# Tuning a minibinder against dihydrofolate reductase

The target is dihydrofolate reductase from Verrucomicrobiota: MITIVAMTPSRVIGYRNAIPWRLPEDLRWFKQTTLGHPVLMGRKTFESLGKPLRGRANLVVSRTFSFDGVEMIPSLARFEPGRYEREVFVIGGAEIYRALLARCRQLLVTHIKAEYPGDAFFPAYEHLFRPTEEICDAGEFRIVRYERVEKMPQAEKCRK

The starting design is a 79-residue minibinder: MVNYQKMSNEELLEAIEDKLRKGEFARAHLLYFLLIERDPSAKEKVKKLLEKYAKELGEDPKVIVDSYKIFEEMVEILN

Computed backbone of the complex, before any changes:
């Protein structure tokens, strides 16, 4: 799985059910990157979008929600990304990012240069991932690829 | 299990008001999209409900209305 996210320097990803920035070039990059792939999201993220994203299999995490045009994922613990022909993108929100961070092999991070107020945050990630490529620098933001760190902490070597 | 996509326009509007009264603005937004695709004239009626219930719940009505607009613009670019 690949996480795709835009965040401020303080890791703000949202404020009061809104995205406080307007960066249409980042949205076009998001579209181009995710098109033809499964996109996995929480129920509240899907509700905020209001309809399925076209050209992508929409996977929505919920036990009780049903919506024609999406696939319901009742449990993240039993979710098998290998069932899909193409890489699954994790697209939010904060709870889903936090739950799946350790299961992703790659992060695609849009680093927004300005600070914005927020009440939703991306989890700390630098202990699991290292930057491997600057994809672009577009003035107001830069996009960086991160890969999972292959050398694990001592606690990981003592796996119970 | 509730299937909102099978509701009539009248049922959708009632459900929107119920969710707004309860402060469930994200769920109301989903229902709003379902309704306005069938009946675009409902936009103004739902905007008035948003303003009413945001105010009653101590939220800023402009912030709630603007959040609906922001997501509409995002979805246009993403689709």
């Amino acid at each position: 799985m690949i996480t795709i996210v835009a965040m401020t320097p303080s890791r703000v990803i949202g404020y009061r059910n809104a995205i406080p920035w307007r960066l249409p070039e980042d949205l076009r990059w998001f579209k181009q990157t995710t098109l033809g792939h499964p996109v996995l999201m929480g129920r509240k993220t899907f509700e905020s979008l209001g309809k399925p994203l076209r050209g992508r299999a929409n996977l929505v995490v919920s036990r009780t929600f049903s919506f024609d045009g999406v696939e319901m994922i009742p449990s993240l613990a039993r979710f098998e990304p290998g069932r899909y022909e193409r890489e699954v993108f994790v697209i939010g929100g904060a709870e889903i990012y936090r739950a799946l961070l350790a299961r992703c092999r790659q992060l695609l991070v849009t680093h927004i240069k300005a600070e914005y107020p927020g009440d939703a945050f991306f989890p700390a990630y630098e202990h699991l991932f290292r930057p491997t490529e600057e994809i672009c620098d577009a003035g107001e933001f830069r996009i960086v690829r991160y890969e999972r760190v292959e050398k694990m902490p001592q606690a990981e070597k003592c796996r119970k | 299990m509730v299937n909102y996509q099978k509701m009539s326009n009248e049922e959708l509007l009632e459900a929107i008001e119920d969710k707004l009264r309860k402060g469930e603005f994200a769920r109301a937004h989903l229902l709003y999209f379902l309704l306005i695709e069938r009946d675009p004239s409902a936009k103004e009626k739902v905007k008035k409900l948003l303003e009413k219930y945001a105010k009653e719940l101590g939220e800023d009505p402009k912030v709630i209305v603007d959040s609906y607009k922001i997501f509409e613009e995002m979805v246009e670019i993403l689709n």

The binder meets the site in three places. Its helix 4 lays I77 and L78 against a largely hydrophobic patch formed by target P24, L27, F30 and L53, ringed by positive residues such as R22, K31, K51 and R54. Helix 2 crosses the target around E47 and G50, while the binder's N-terminal loop rests on target S66, F67 and D68.

Every structure and outcome here is computed, with nothing measured in a lab. Each step mutates the working design, meaning the best one so far.

## 1. A26G and M74R

Predicted binding by the A26G/M74R variant surpasses that of the starting design. In helix 4, R74 keeps methionine's packing against target I19 and L27, plausibly through its long hydrocarbon stem. Position 26 in helix 2 only grazes the target before and after, while binder N79 gains contact with target K51. These small shifts single out neither mutation, and both carry forward.

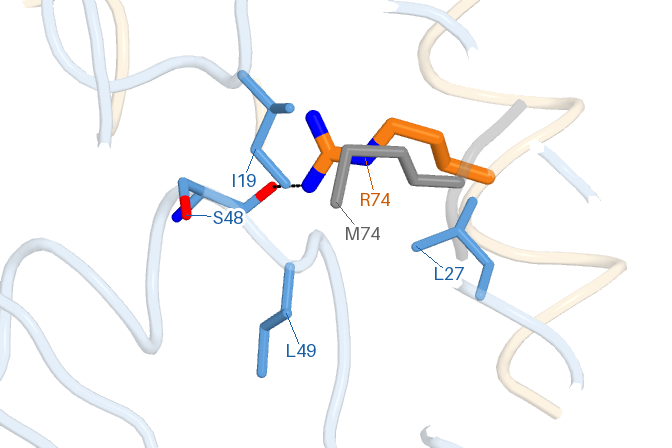
M74R beside target I19, L27, S48 and L49, with the old side chain gray, the new one orange and target residues blue. Each close-up shows one of several predicted models, with close polar atoms joined by dashes; a bond that most other predictions lack is treated as absent in the text.

## 2. R27M, F33Y and E37Y

With R27M, F33Y and E37Y, all in helix 2, predicted affinity is compromised. M27 still touches target E47 but cannot form arginine's salt bridge, and Y37 gives up the bridge to target K51. Y33 adds packing against K51, which may be too little to replace the charge pairs. The working design stays.

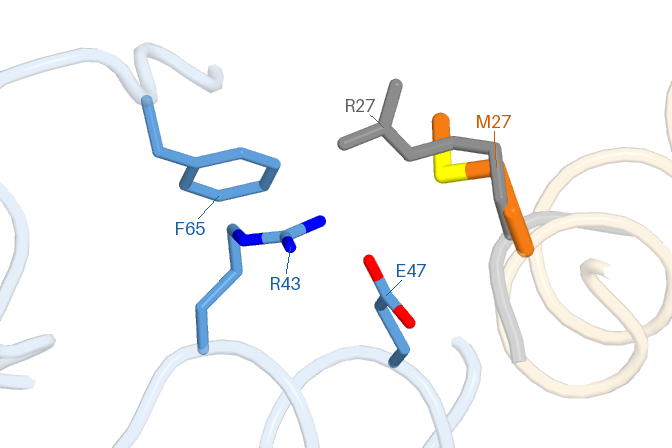
R27M with target R43, E47 and F65.

## 3. E37L and L78R

Following E37L and L78R, the binder is expected to hold the target more weakly. L37 loses the salt bridge to target K51. R78 keeps leucine's contacts and adds target L49, but brings a charge among hydrophobic side chains. Either change could be responsible, and neither is kept.

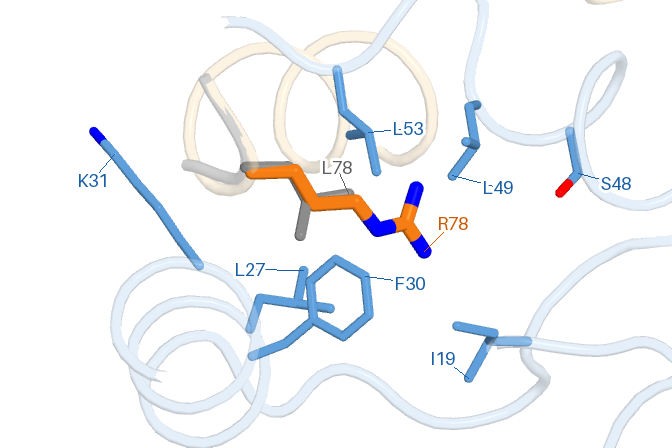
L78R among target residues including L27, F30, L49 and L53.

## 4. I77Q, L78E and N79M

Here's the deal with I77Q, L78E and N79M: predicted binding is far worse. The binder can no longer be placed reliably. Its I77 and L78 normally cover target L27 and its neighbors, so making both polar plausibly undermines that patch, though N79M may contribute. All three are dropped.

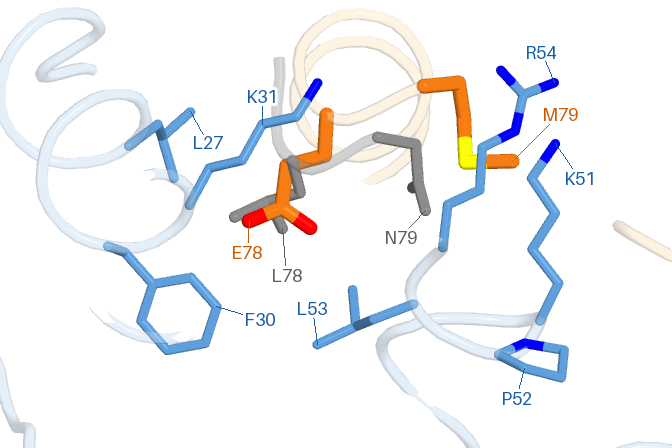
L78E and N79M near target L27, F30, K31, L53 and R54.

## 5. Q5W and I77V

Adding Q5W and I77V should make binding much weaker. In the working design, loop residue Q5 hydrogen-bonds to the backbone of target D68, and I77 lies against target P24, L27 and R28. Tryptophan adds bulk and valine shortens reach, but with no trustworthy bound structure, the cause stays open. Neither is kept.

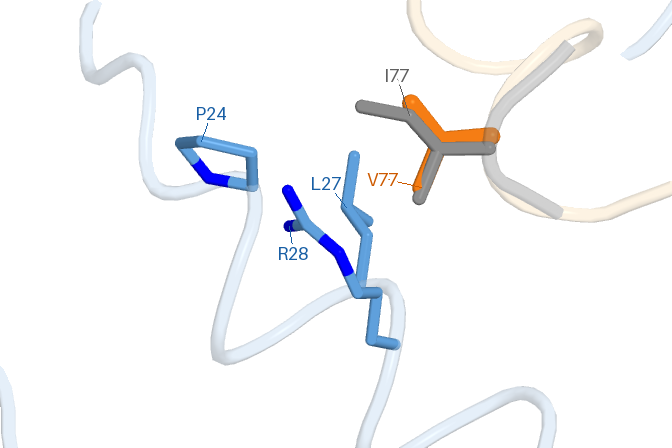
I77V with target P24, L27 and R28.

## 6. G26R and L78F

Computationally, the binder carrying G26R and L78F compares very unfavorably with the working design. R26 gains hydrogen bonds to target R16 and N17, and F78 adds target L49 to leucine's contacts. Those gains don't explain the loss, although the larger side chains may fit with strain. Both are discarded.

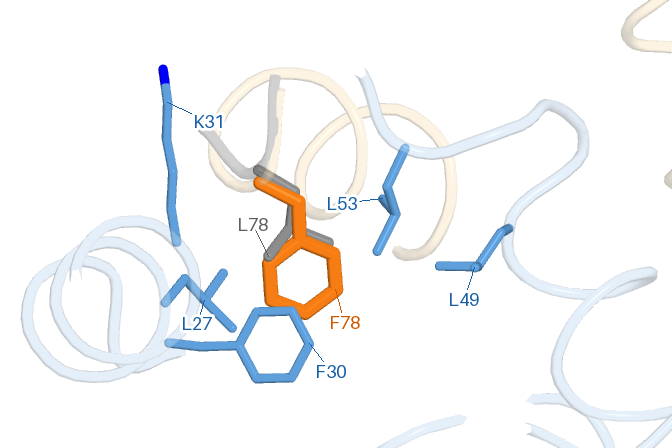
L78F with target L27, F30, K31, L49 and L53.

## 7. I64E

Modelled binding by the I64E variant resembles that of the working design. Neither side chain at this helix 4 position makes a lasting target contact, which probably explains why the added charge matters so little. The binder keeps I64.

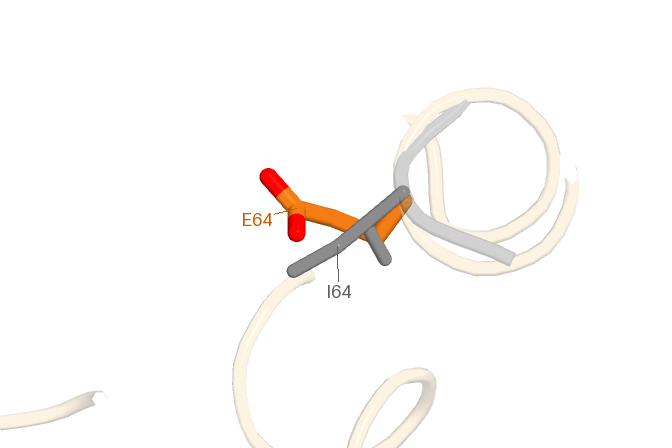
I64E, with no target residue close enough to draw.

## 8. R27N, L30D and I77Y

Predicted affinity with R27N, L30D and I77Y is severely compromised, and no dependable binding arrangement emerges. The mutations remove the charged partner of target E47, put an acid where binder L30 nestles against target F46, F65 and F67, and enlarge position 77. Any of these could hurt, and none carries forward.

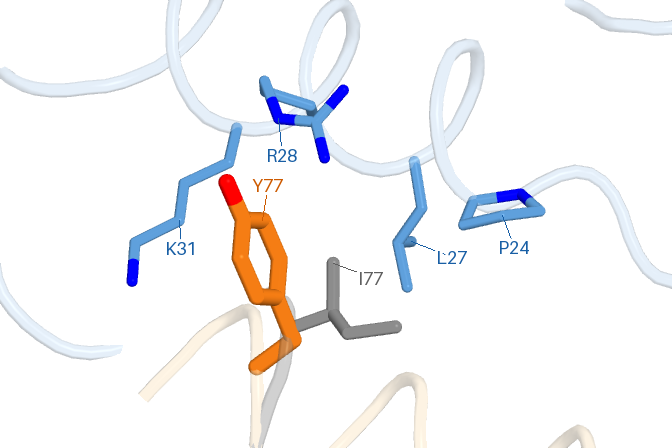
I77Y with target P24, L27, R28 and K31.

## 9. N79V

Following N79V, the binder is predicted to bind more weakly. Its last residue still touches target K51 and R54, but the hydrogen bonds to target K31 and R54 vanish, and binder L78 slips off target L53. Asparagine's polar amide seems to help position the end of the chain, and it stays.

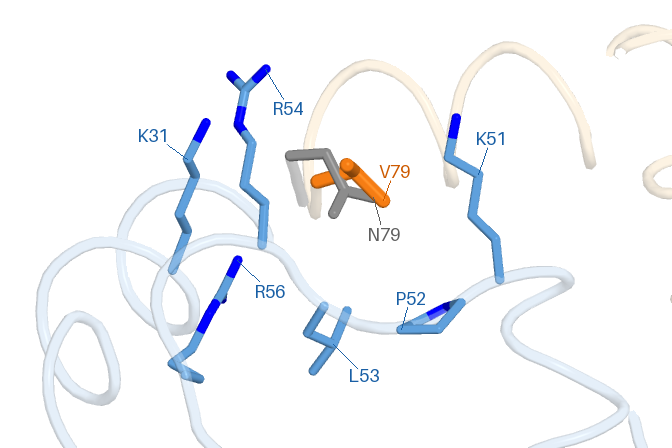
N79V near target K31, K51, L53 and R54.

## 10. N79H

For N79H, the prediction is worse binding. Histidine hydrogen-bonds to the backbone of target K51 and P52 in place of asparagine's links to K31 and R54, and binder L78 again loses target L53. Being polar is apparently not enough without the matching geometry. N79 remains.

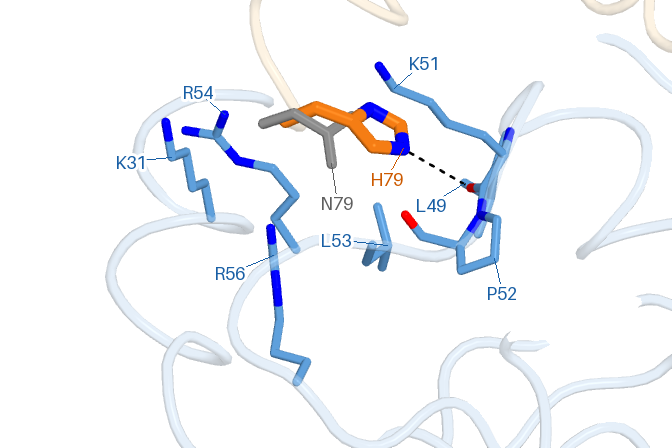
N79H near target K31, K51, P52, L53 and R54.

## 11. Q5W and R74N

Introducing Q5W and R74N should weaken binding greatly. W5 spreads across target S66, F67 and D68 but loses the backbone hydrogen bond, while the shorter N74 no longer reaches target I19. Binder E37 also loses its salt bridge to target K51. Q5W has now appeared in two large losses, though never alone. The pair is dropped.

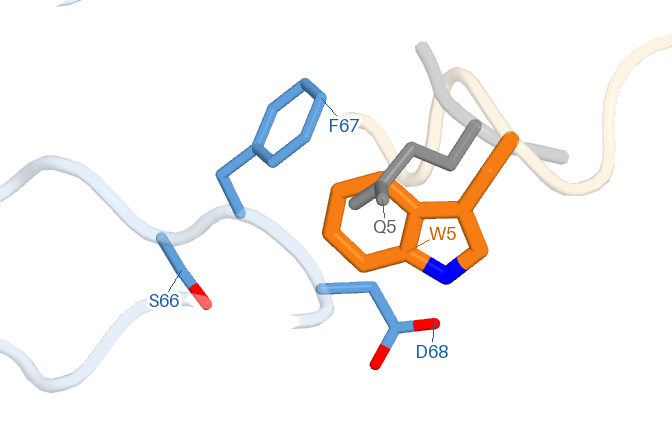
Q5W with target S66, F67 and D68.

## 12. E37H, E73A and N79H

Computationally, the E37H/E73A/N79H variant binds far less favorably than the working design, and its placement is uncertain. Binder E37 and, in helix 4, E73 normally pair with target K51 and R22. Since N79H alone costs less, removing one or both acids likely adds to the damage. Nothing is kept.

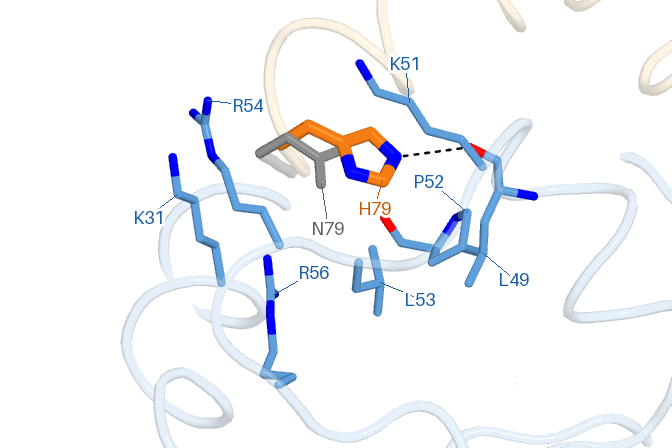
N79H beside target K31, K51, L53, R54 and R56.

## 13. F33H, E59Y and I70G

Predicted binding with F33H, E59Y and I70G exceeds that of the working design. H33 sits against target G50 as phenylalanine did, while loop position 59 and helix 4 position 70 make no persistent target contact before or after. New hydrogen bonds appear elsewhere, from binder V2, N3 and H29 to target S66, D68 and E47, respectively. The binder may be settling differently, but no single mutation can take the credit. All three join the working design.

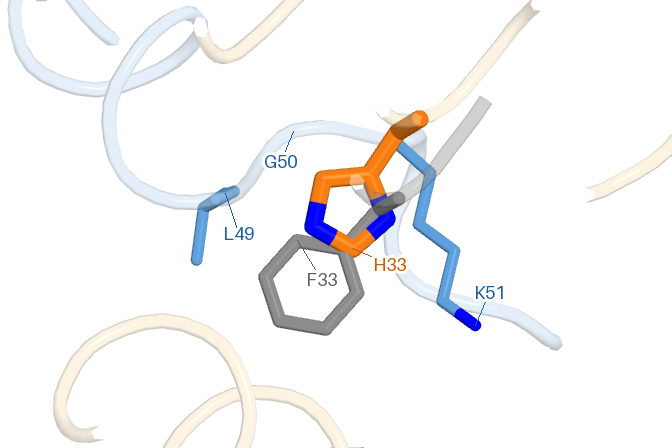
F33H with target L49, G50 and K51.

## 14. N3R, H29R and L78Q

Computed affinity for N3R, H29R and L78Q is sharply reduced. In the N-terminal loop, R3 loses the hydrogen bond to target D68. In helix 2, R29 bonds to the backbone of target N17 instead of E47. Q78 lets go of target F30 and L53, consistent with a polar side chain suiting that patch poorly. The set is discarded.

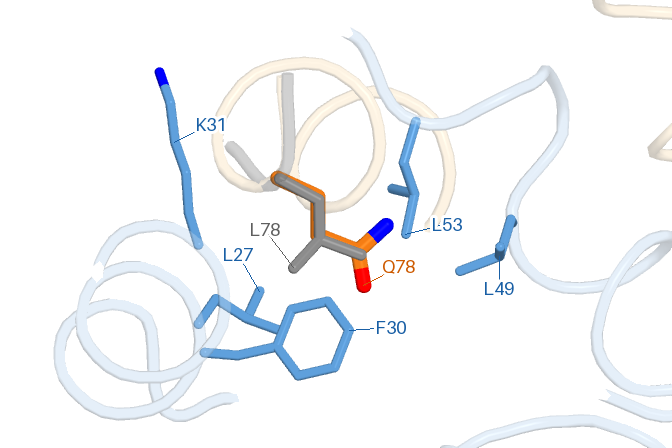
L78Q with target L27, F30, K31, L49 and L53.

## 15. L34R and N79H

After L34R and N79H, the binder is expected to bind much more weakly. R34 in helix 2 abandons leucine's hydrophobic contact with target F67, and H79 lacks asparagine's hydrogen bonds. The binder's N-terminal loop also loses bonds to target S66 and D68. N79H was a milder setback in an earlier working design, so L34R probably contributes. Neither stays.

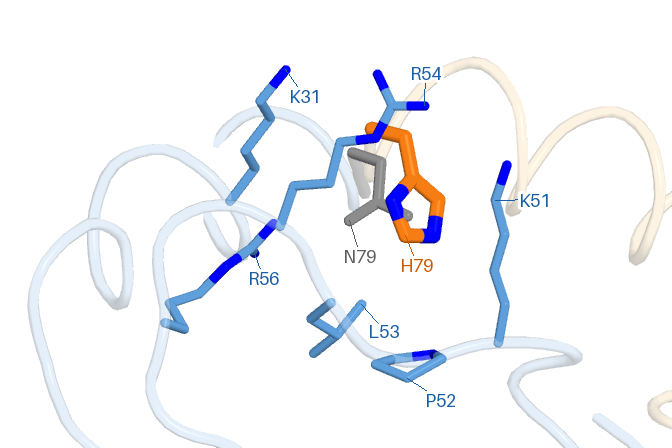
N79H with target K31, K51, P52, L53, R54 and R56.

## 16. Q5R

The story with Q5R is far worse predicted binding. Arginine gains a salt bridge with target D68 but gives up glutamine's backbone hydrogen bond there and its packing against target F67. Binder V2 and N3 lose their hydrogen bonds too. A close fit between the loops appears to matter more than this charge pair, and Q5 is retained.

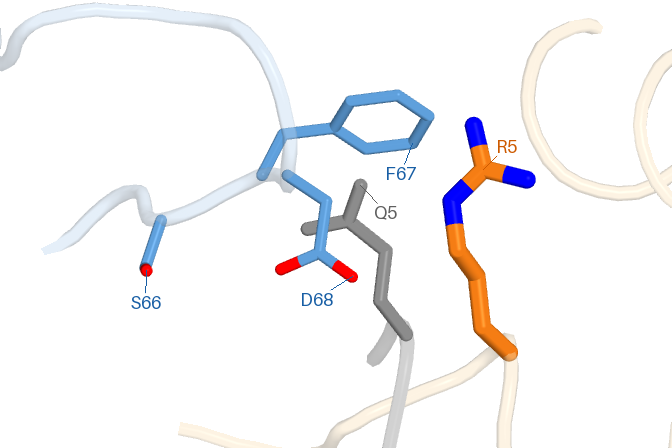
Q5R with target S66, F67 and D68.

## 17. L78Y and N79Y

Adding L78Y and N79Y should leave binding far weaker. Y78 trades target F30 and L53 for P24 and loses its backbone hydrogen bond to target R56. Y79 keeps only its contact with target L53. The rings may be too bulky to seat the binder's tail, and both are dropped.

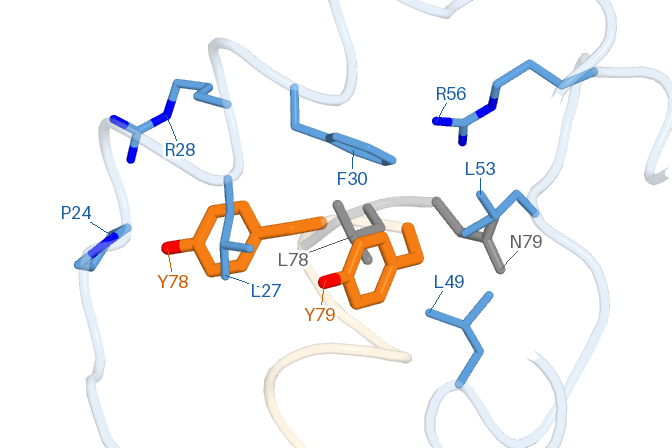
L78Y and N79Y near target P24, L27, F30, L53 and R56.

## 18. L31P

Computationally, the binder carrying L31P binds far more favorably than the working design. This helix 2 position has no stable target contact in either form. Binder V2 gains a backbone hydrogen bond with target T64, and N3 switches from target D68 to S66, while helix 2 sheds some contacts. Proline usually disrupts helices, so it may reshape this one in a way that seats the N-terminal loop better, though the contacts don't establish that. The mutation is kept.

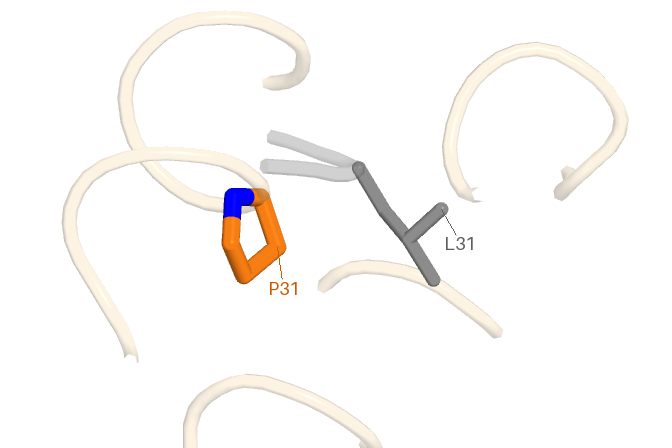
L31P, with no target residue close enough to draw.

## What this target wants

The best design overall carries A26G, L31P, F33H, E59Y, I70G and M74R, and is predicted to bind far better than the start, with a confidently modelled interface.

Its sequence is: MVNYQKMSNEELLEAIEDKLRKGEFGRAHLPYHLLIERDPSAKEKVKKLLEKYAKELGYDPKVIVDSYKGFEERVEILN

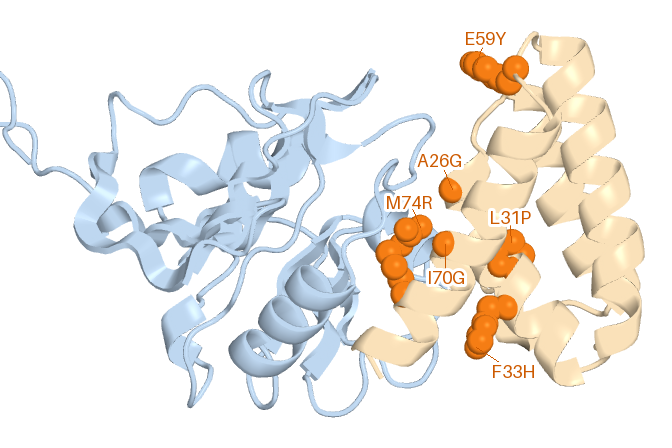
The final complex, with the target pale blue, the binder pale orange and side chains that differ from the start as orange spheres.

At the binder's C-terminal end, the predictions favor medium-sized aliphatic side chains: I77 against target P24 and L27, and L78 against target L27, F30 and L53. Every replacement at either position accompanies a loss, though always alongside other mutations. The case for N79, which hydrogen-bonds to target R54, is more direct, as valine and histidine each lower predicted binding alone. Position 74 appears to need a side chain long enough to reach target I19.

At the N-terminal end, they favor a loop hydrogen-bonded along target T64 to D68, with glutamine at binder position 5. In helix 2, the favored design keeps hydrophobic L30 and L34 against target F67, with proline at position 31 apparently helping indirectly. It also retains salt bridges from binder R27 and E73 to target E47 and R22.

The predictions argue against placing charges on the hydrophobic patches, crowding the tail with aromatic rings, or trading the N-terminal loop's hydrogen bonds for a salt bridge.